# Reshaping a minibinder for a STAS/SEC14 domain protein

The target was a STAS/SEC14 domain-containing protein from Myxococcota, possibly just one domain of it. Its binding site was mostly helical, a hydrophobic patch bordered by arginines.

Target sequence: MSECIFKWVKKDDLMVGVNTAGPIDDKTWAAFMEDFTAGDFSYYIGGTLGILEVSPVQRRQAAVALREHSMGLVVITDDVLVRGVVTAVSWLGAKVRSFAWKDFDRAMDHINIVDRKQEVTEILDRLRAECLAELEAQREERRRSLHG

Starting minibinder, 76 residues: SRRRRFSESTVDSRIAFAFDYAESNGSFDRFFSFLNSGDGDDRLDRALKDEGLSPEEERELRRFFRRFFRRLRSLA

Here is the predicted structure of the unmutated complex.
Amino acid sequence: MSECIFKWVKKDDLMVGVNTAGPIDDKTWAAFMEDFTAGDFSYYIGGTLGILEVSPVQRRQAAVALREHSMGLVVITDDVLVRGVVTAVSWLGAKVRSFAWKDFDRAMDHINIVDRKQEVTEILDRLRAECLAELEAQREERRRSLHG
Amino acid sequence: SRRRRFSESTVDSRIAFAFDYAESNGSFDRFFSFLNSGDGDDRLDRALKDEGLSPEEERELRRFFRRFFRRLRSLA
Repeated sequence: MSECIFKWVKKDDLMVGVNTAGPIDDKTWAAFMEDFTAGDFSYYIGGTLGILEVSPVQRRQAAVALREHSMGLVVITDDVLVRGVVTAVSWLGAKVRSFAWKDFDRAMDHINIVDRKQEVTEILDRLRAECLAELEAQREERRRSLHG
Repeated sequence: SRRRRFSESTVDSRIAFAFDYAESNGSFDRFFSFLNSGDGDDRLDRALKDEGLSPEEERELRRFFRRFFRRLRSLA
């Protein structure tokens, strides 16, 4: 099972990140939560290339952080069940929304940053390329191990 | 295919995420209030239309919520 590759940057009042599918290790998660809780960010914008699998402890940490820090969460995902989770959590008062990748313009309009859309797109494209390159390296190493 | 993508184990793990959030924030009463609201179905309809879903995605998400609310009622 491939471990999640999760990369993010901090840019002005935004955090922007990309993740691949799989479980996330605690060290990476802790680093993300530290950044998430340390600044005065308006939104985290997460582009997903797969489902991030979090443990119950990791989920609780995220839930507390969302409540305590008033940061909004925008999840860009083509997974309809993730859309369901985000919707259910939003009904509980969390500042979260999800959008399909084809609806990226609506996501930027929702958080009133259409004028920064090009900047966010460039960050997402760079992080996506980095995640995909690292994922391919993991797949190549796994193939070699099976031949070993 | 579609069945494997929306298998019960996959749907159950997503439901578990929403339940963990509600438990972590003491919000289960809000879910139960939402379920018992006369506006429940209308709120779901509006929320799903606001997400910009295709008709197929909307059907799949409605299945998710029917199962989610069924599980929630079994805990009440």

At the start, the binder's aromatic side chains covered target L81, G84, V85, A88, W91 and L92, while binder D20 and E51 formed salt bridges with target R59 and R83. All structures and outcomes here came from computational prediction rather than measurement. Each trial made one or more replacements in the best design so far, called the parent.

## Trial 1: R14G+F17Y

R14G+F17Y left predicted binding about level with the parent, which stayed. Binder Y17 added target A62 and V89 to its contacts, while G14 lost target L81 and only grazed V85. Gain and loss may have cancelled.

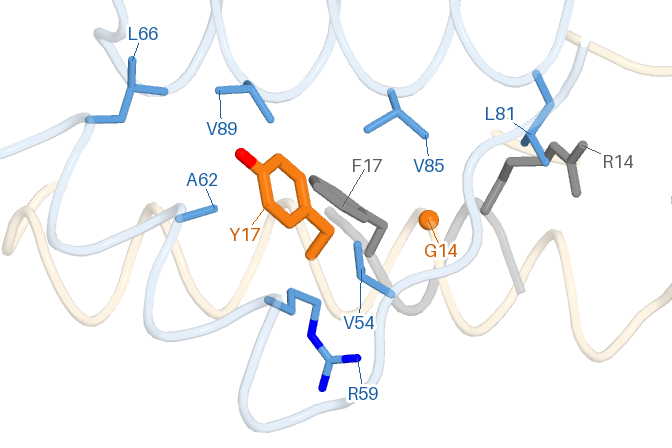
R14G+F17Y near target R59, A62, L81, V85 and V89, with old side chains gray, new ones orange and target residues blue. Each close-up shows one of several predicted models, with close polar atoms joined by dashes; the description keeps to bonds found in a majority of the models.

## Trial 2: T10Q

The binder received T10Q, and the predicted outcome was an improvement. Binder T10 had brushed target L81; Q10 also reached I51 and E53, all lightly. The longer polar side chain may have suited this edge of the site, though such faint contacts explained little. T10Q was kept.

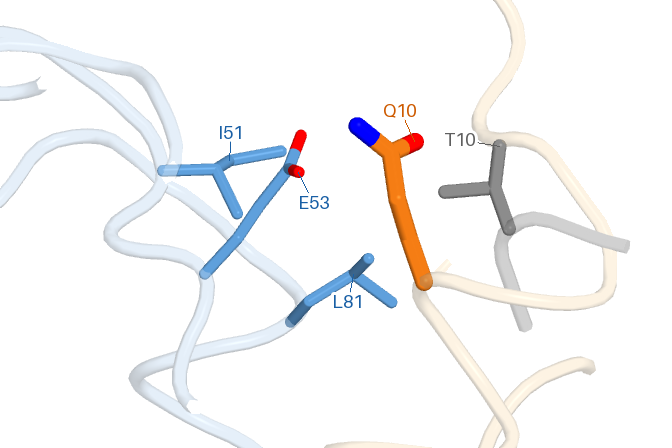
T10Q beside target I51, E53 and L81.

## Trial 3: A16L+S24E

Basically, A16L+S24E pushed predicted binding downward. Binder L16 leaned on target R59, which alanine had only skimmed. Binder E24 traded a backbone hydrogen bond to target R67 for salt bridges with R60 and R67 and packing against A63 and V64. Elsewhere, binder F31 lost target A88. These mostly favorable contacts did not explain the decline.

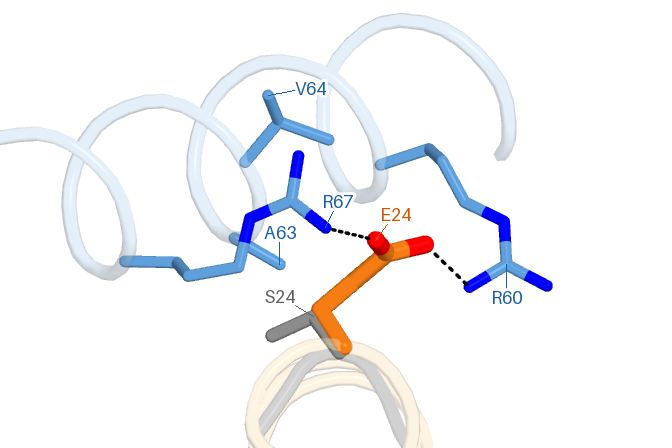
S24E among target R60, A63, V64 and R67.

## Trial 4: F17P+E57Q

As far as modelled binding went, F17P+E57Q was severely detrimental. Binder F17 had covered target R59, A62, V85 and V89, and E57 had met target V80; the variant could not be placed reliably. Proline removed a ring and probably disturbed the binder's first helix, although E57Q may have contributed.

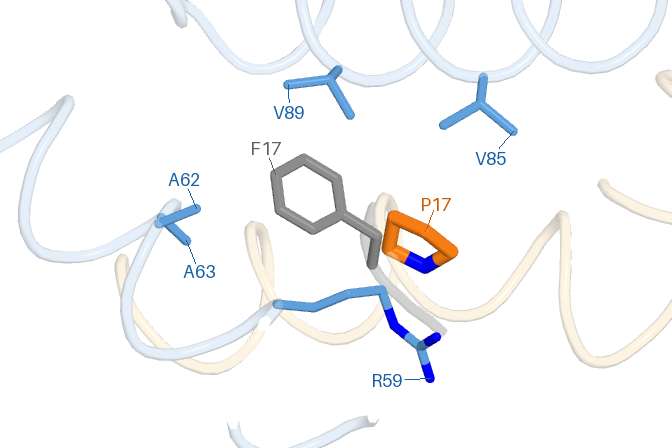
F17P with target R59, A62, A63, V85 and V89.

## Trial 5: F64H+F65Y

F64H+F65Y was a large predicted regression from the parent. Binder F64 had rested on target G84, and F65 on G84, T87, A88 and W91. No dependable binding arrangement remained. Both new rings were more polar, plausibly a poor match for this greasy surface.

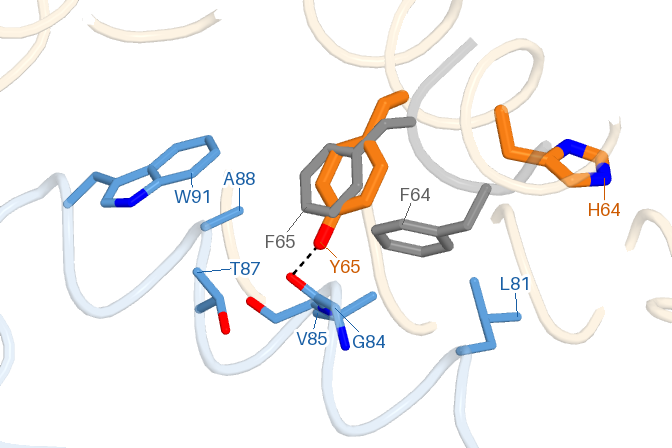
F64H+F65Y over target G84, T87, A88 and W91.

## Trial 6: A16G+F69M

With A16G+F69M, the computed outcome was a steep decline, and the binder's position became uncertain. Binder A16 had grazed target R59, and F69 had lain against target W91. Glycine can loosen a helix and methionine lacks an aromatic face, so either could have been responsible.

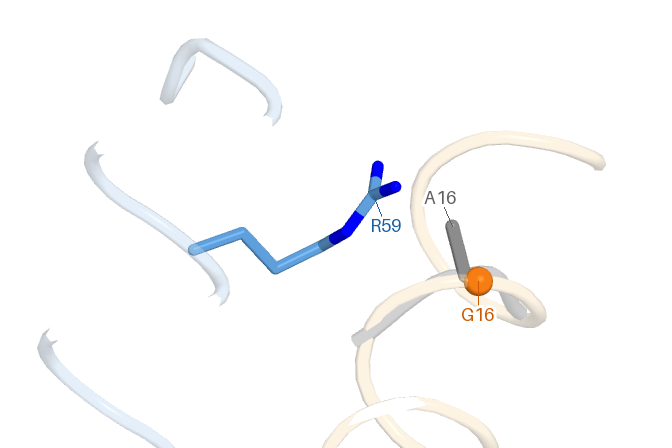
A16G next to target R59.

## Trial 7: F6L+E57P

F6L+E57P sent expected binding downward. Binder F6 had contacted target I51, D79 and L81, and E57 had touched target V80, but the new complex was too uncertain to read. A smaller loop side chain or a proline in the binder's fourth helix could have accounted for it.

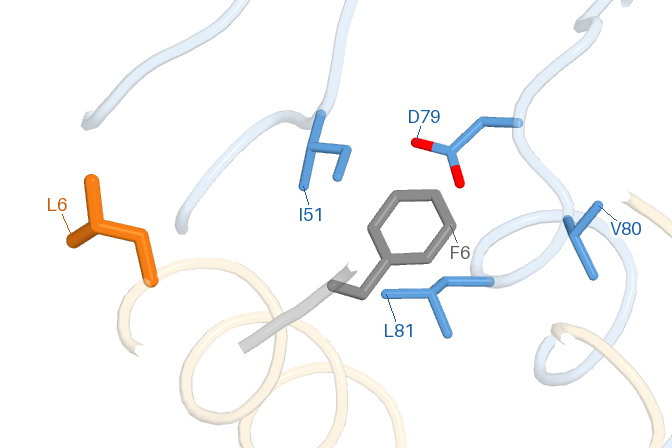
F6L near target I51, D79, V80 and L81, with the variant laid onto the earlier design's pose.

## Trial 8: S13G

For predicted binding, S13G was detrimental. Binder S13 had made only glancing contact with target R59, yet the variant had no trustworthy placement. Glycine's flexibility in the first helix was a likelier cause than losing that contact.

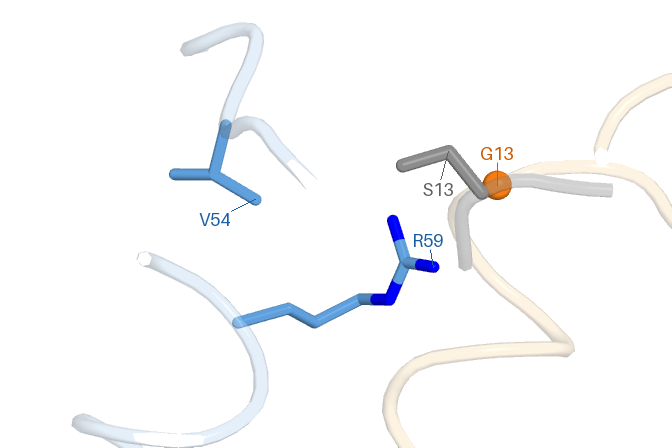
S13G alongside target V54 and R59.

## Trial 9: R14K

R14K registered as a predicted improvement on the parent. Like the arginine, binder K14 hydrogen-bonded to the backbone of target L52 and lay against L81 and V85. The gains were elsewhere: binder Q10 hydrogen-bonded to target E53, and binder E51 settled against target R83. The slimmer lysine may have allowed a closer fit, and it joined T10Q in the parent.

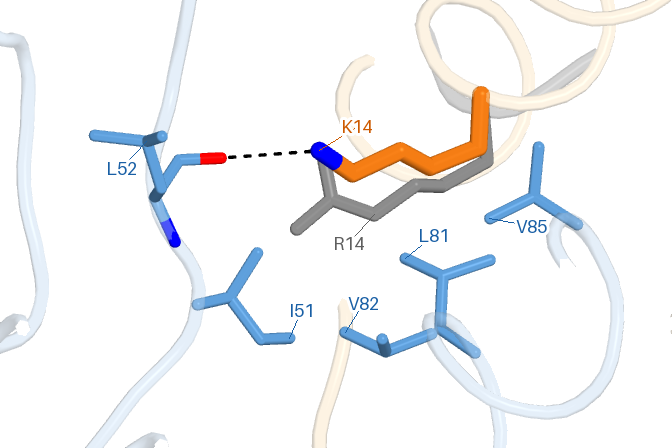
R14K facing target L52, L81 and V85.

## Trial 10: S24R

The replacement S24R brought a decline in modelled binding. Binder R24 kept the backbone hydrogen bond to target R67 and added packing against R60 and V64, but put its positive charge near that of R60. Repulsion may have outweighed the packing.

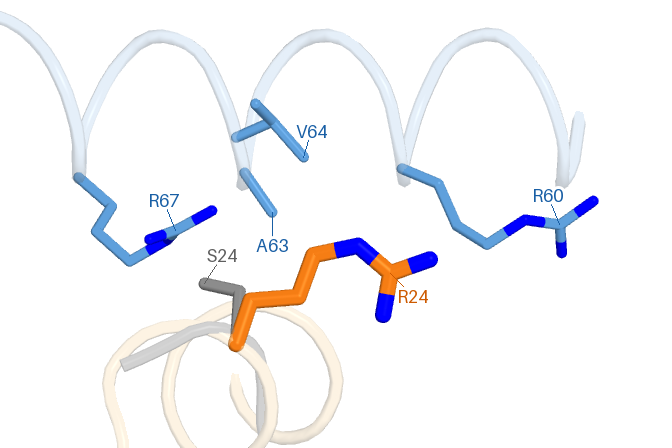
S24R amid target R60, A63, V64 and R67.

## Trial 11: D50E+L75A

D50E+L75A drove predicted binding sharply downward. Binder position 50 only brushed target R106 before and after, and position 75 never held a steady contact. Yet binder R30 lost its packing against target L92, and binder F31 against target A88. Trimming L75 might have loosened the binder's own fold, but neither replacement was tested alone.

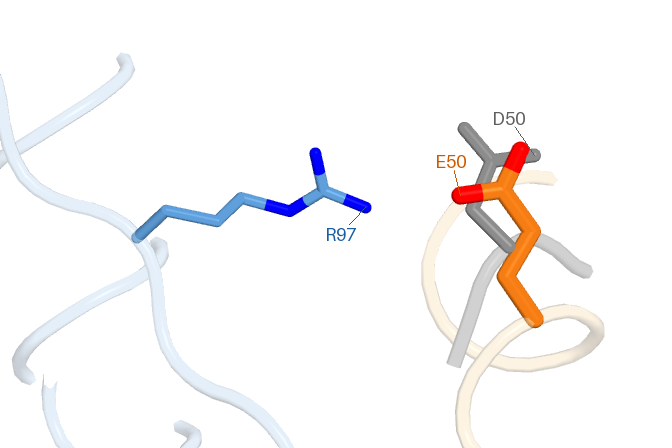
D50E shown with target R97.

## Trial 12: F64I

Where computed binding was concerned, F64I was highly detrimental. Binder F64 had spread across target L81, G84 and V85; with isoleucine, no convincing complex emerged. Having no side chain, G84 left a shallow hollow that a flat ring probably covered better than a branched group.

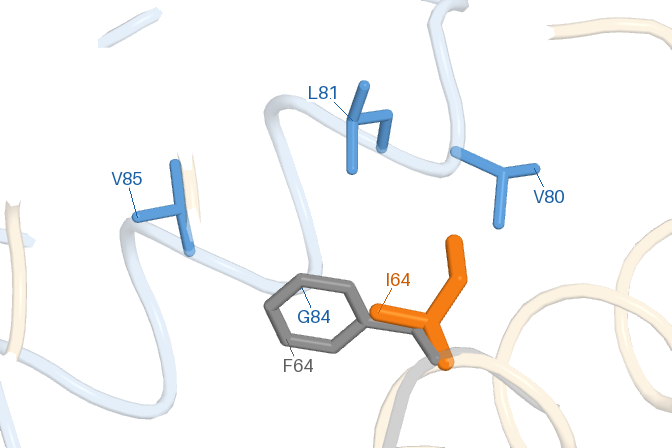
F64I above target V80, L81, G84 and V85.

## Trial 13: L53F

L53F was a regression from the parent in the prediction. Binder F53 pressed against target R83, which leucine had hardly reached. However, binder E51 lost its packing there, Q10 its hydrogen bond to target E53, and F65 its contact with target G84. The bulkier ring may have nudged the interface out of position.

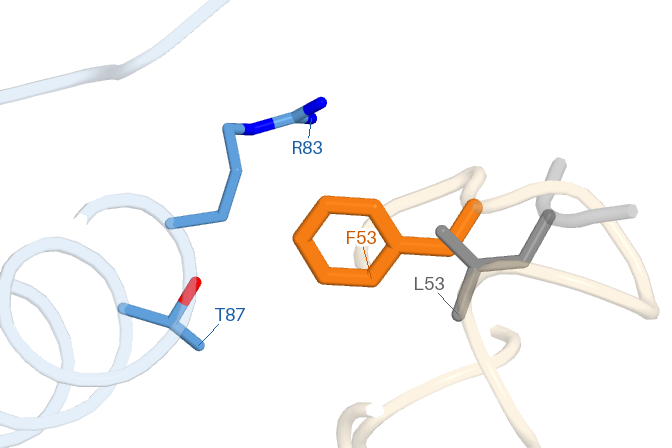
L53F by target R83 and T87, with the old binder laid onto the new pose.

## Trial 14: L53D

The binder took L53D, and the predicted outcome was essentially no change. Binder D53 turned a faint contact with target R83 into a salt bridge, while binder R30 shifted its hydrogen bond from the backbone of target L92 to that of W91. Exposed salt bridges often add little, perhaps the case here. The parent kept L53.

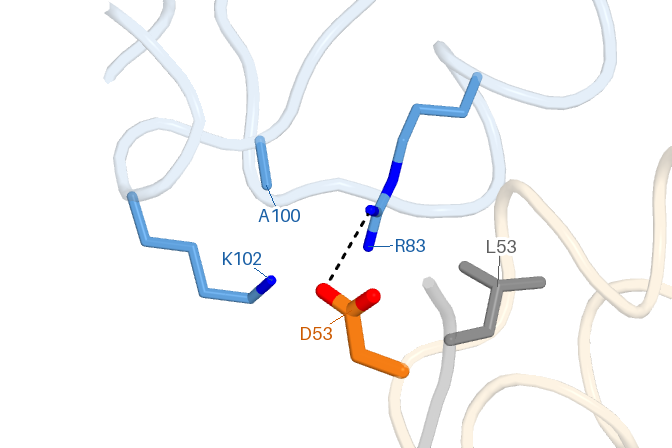
L53D near target R83, A100 and K102.

## Trial 15: F69K

Basically, F69K pushed modelled binding far downward. Binder F69 had rested against target W91, whereas K69 found no lasting partner. Binder L44 picked up W91, but R30 let go of target L92 and F31 of target A88. A charge among these hydrophobic side chains probably disrupted their packing.

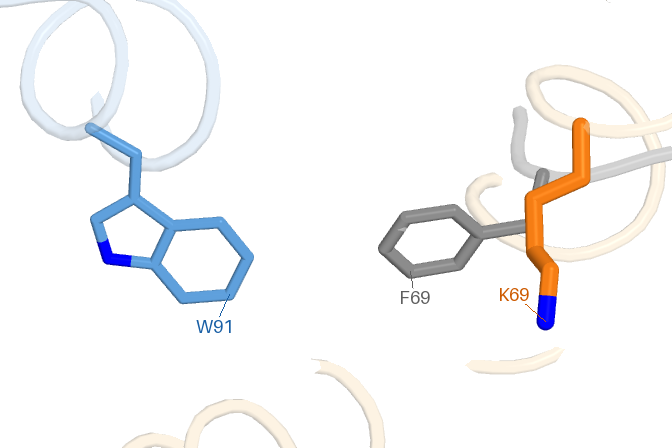
F69K opposite target W91.

## Trial 16: S24E

As far as predicted binding went, S24E was beneficial. Binder E24 retained serine's backbone hydrogen bond to target R67 and added packing against A63 and V64. Glutamate plausibly offered reach without the repulsion arginine had met at target R60. In trial 3 it had fared worse, but alongside A16L and in a parent lacking R14K. This time it was carried forward.

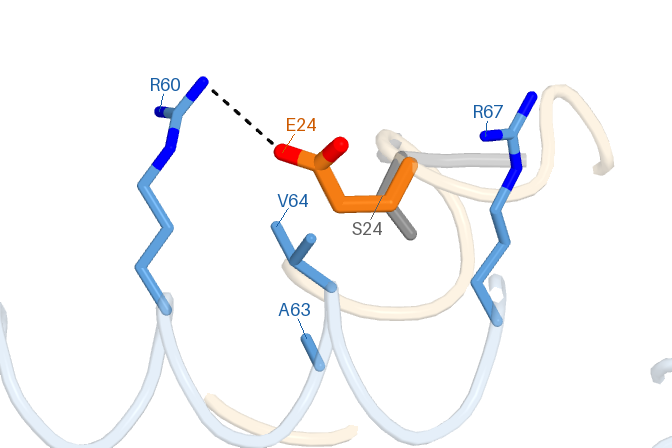
S24E beside target R60, A63, V64 and R67.

## Trial 17: F64L

F64L marked a major computed regression from the parent. Binder F64 had covered target L81 and G84, and the leucine variant could not be positioned with any certainty. Together with F64I, this suggested that hydrophobicity alone was insufficient and the ring's size and shape mattered.

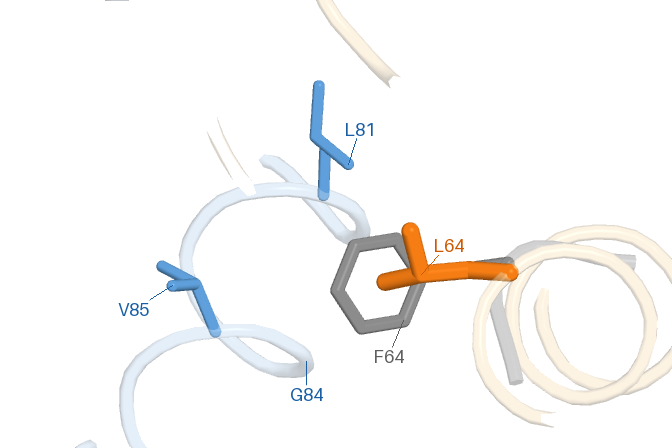
F64L against target L81, G84 and V85.

## Trial 18: A22V

After A22V, the expected outcome for binding was a heavy decline. Binder A22 had scarcely touched target L92, and the variant's placement was unreliable, so contacts gave no explanation. Valine, bulkier and less suited to helices, may have crowded the binder's fold.

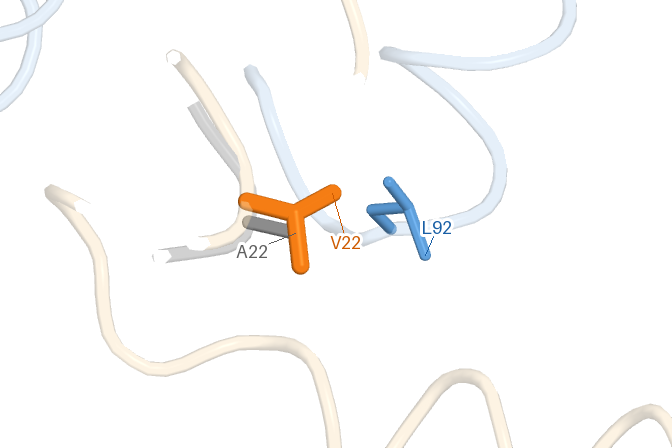
A22V close to target L92.

## Trial 19: F6Y+A16L

F6Y+A16L moved predicted binding upward. Binder F6 had no steady contact in this parent; Y6 nestled against target I51, D79 and L81 and hydrogen-bonded to D79 and the backbone of V80. Binder L16 met target R59, as alanine had. The tyrosine hydroxyl may have secured the loop, but its effect could not be separated from that of A16L. Both were kept.

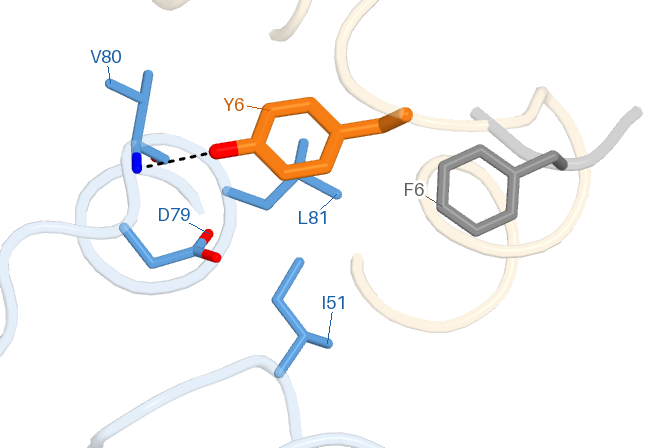
F6Y with target I51, D79, V80 and L81, the old binder laid onto the new pose.

## The final design: F6Y+T10Q+R14K+A16L+S24E

The best design overall carried these five replacements. It was predicted to bind far better than the start, with a confidently modelled interface.

Final sequence: SRRRRYSESQVDSKILFAFDYAEENGSFDRFFSFLNSGDGDDRLDRALKDEGLSPEEERELRRFFRRFFRRLRSLA

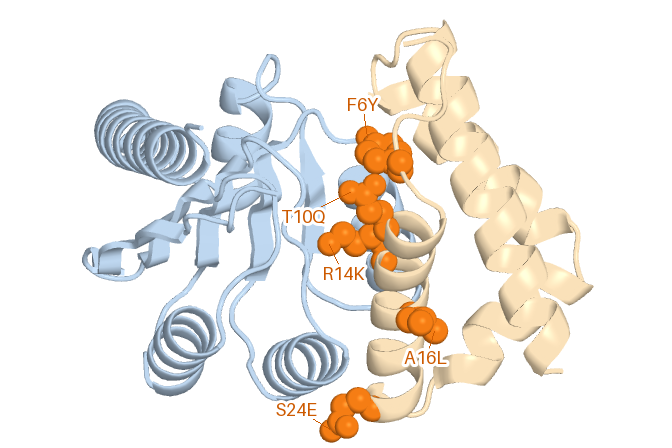
The whole final complex, with the target pale blue, the binder pale orange and side chains that differ from the start as orange spheres.

## What this target wants from a binder

The predictions favored an aromatic center. Binder F64 covered target L81, G84 and V85, and neither leucine nor isoleucine could stand in for it. Binder F65 spanned target G84 to W91, while F17 reached from target R59 to V89; both were lost in badly faring pairs, though a pair containing F17Y was tolerated. Binder Y21, F31, F34 and F68 completed the cover but were never varied. F69 seemed worth keeping too, even without a steady target contact in the final model.

Around the rim, the predictions favored side chains that combined reach with polar chemistry: binder glutamine at 10 for target E53, lysine at 14 for the backbone of target L52, and glutamate at 24 near target V64 and R67. Tyrosine at binder position 6, facing target D79, helped in company with leucine at 16. Binder D20 and E51 kept their salt bridges to target R59 and R83, although adding another to R83 brought no predicted gain.

The predictions argued against positive charge at binder positions 24 and 69, extra bulk at 22 and 53, and glycine at 13. Helical prolines and more polar rings at 64 and 65 also looked risky, though they appeared only in paired replacements. Overall, the favored route left the aromatic center intact and refined the contacts around it.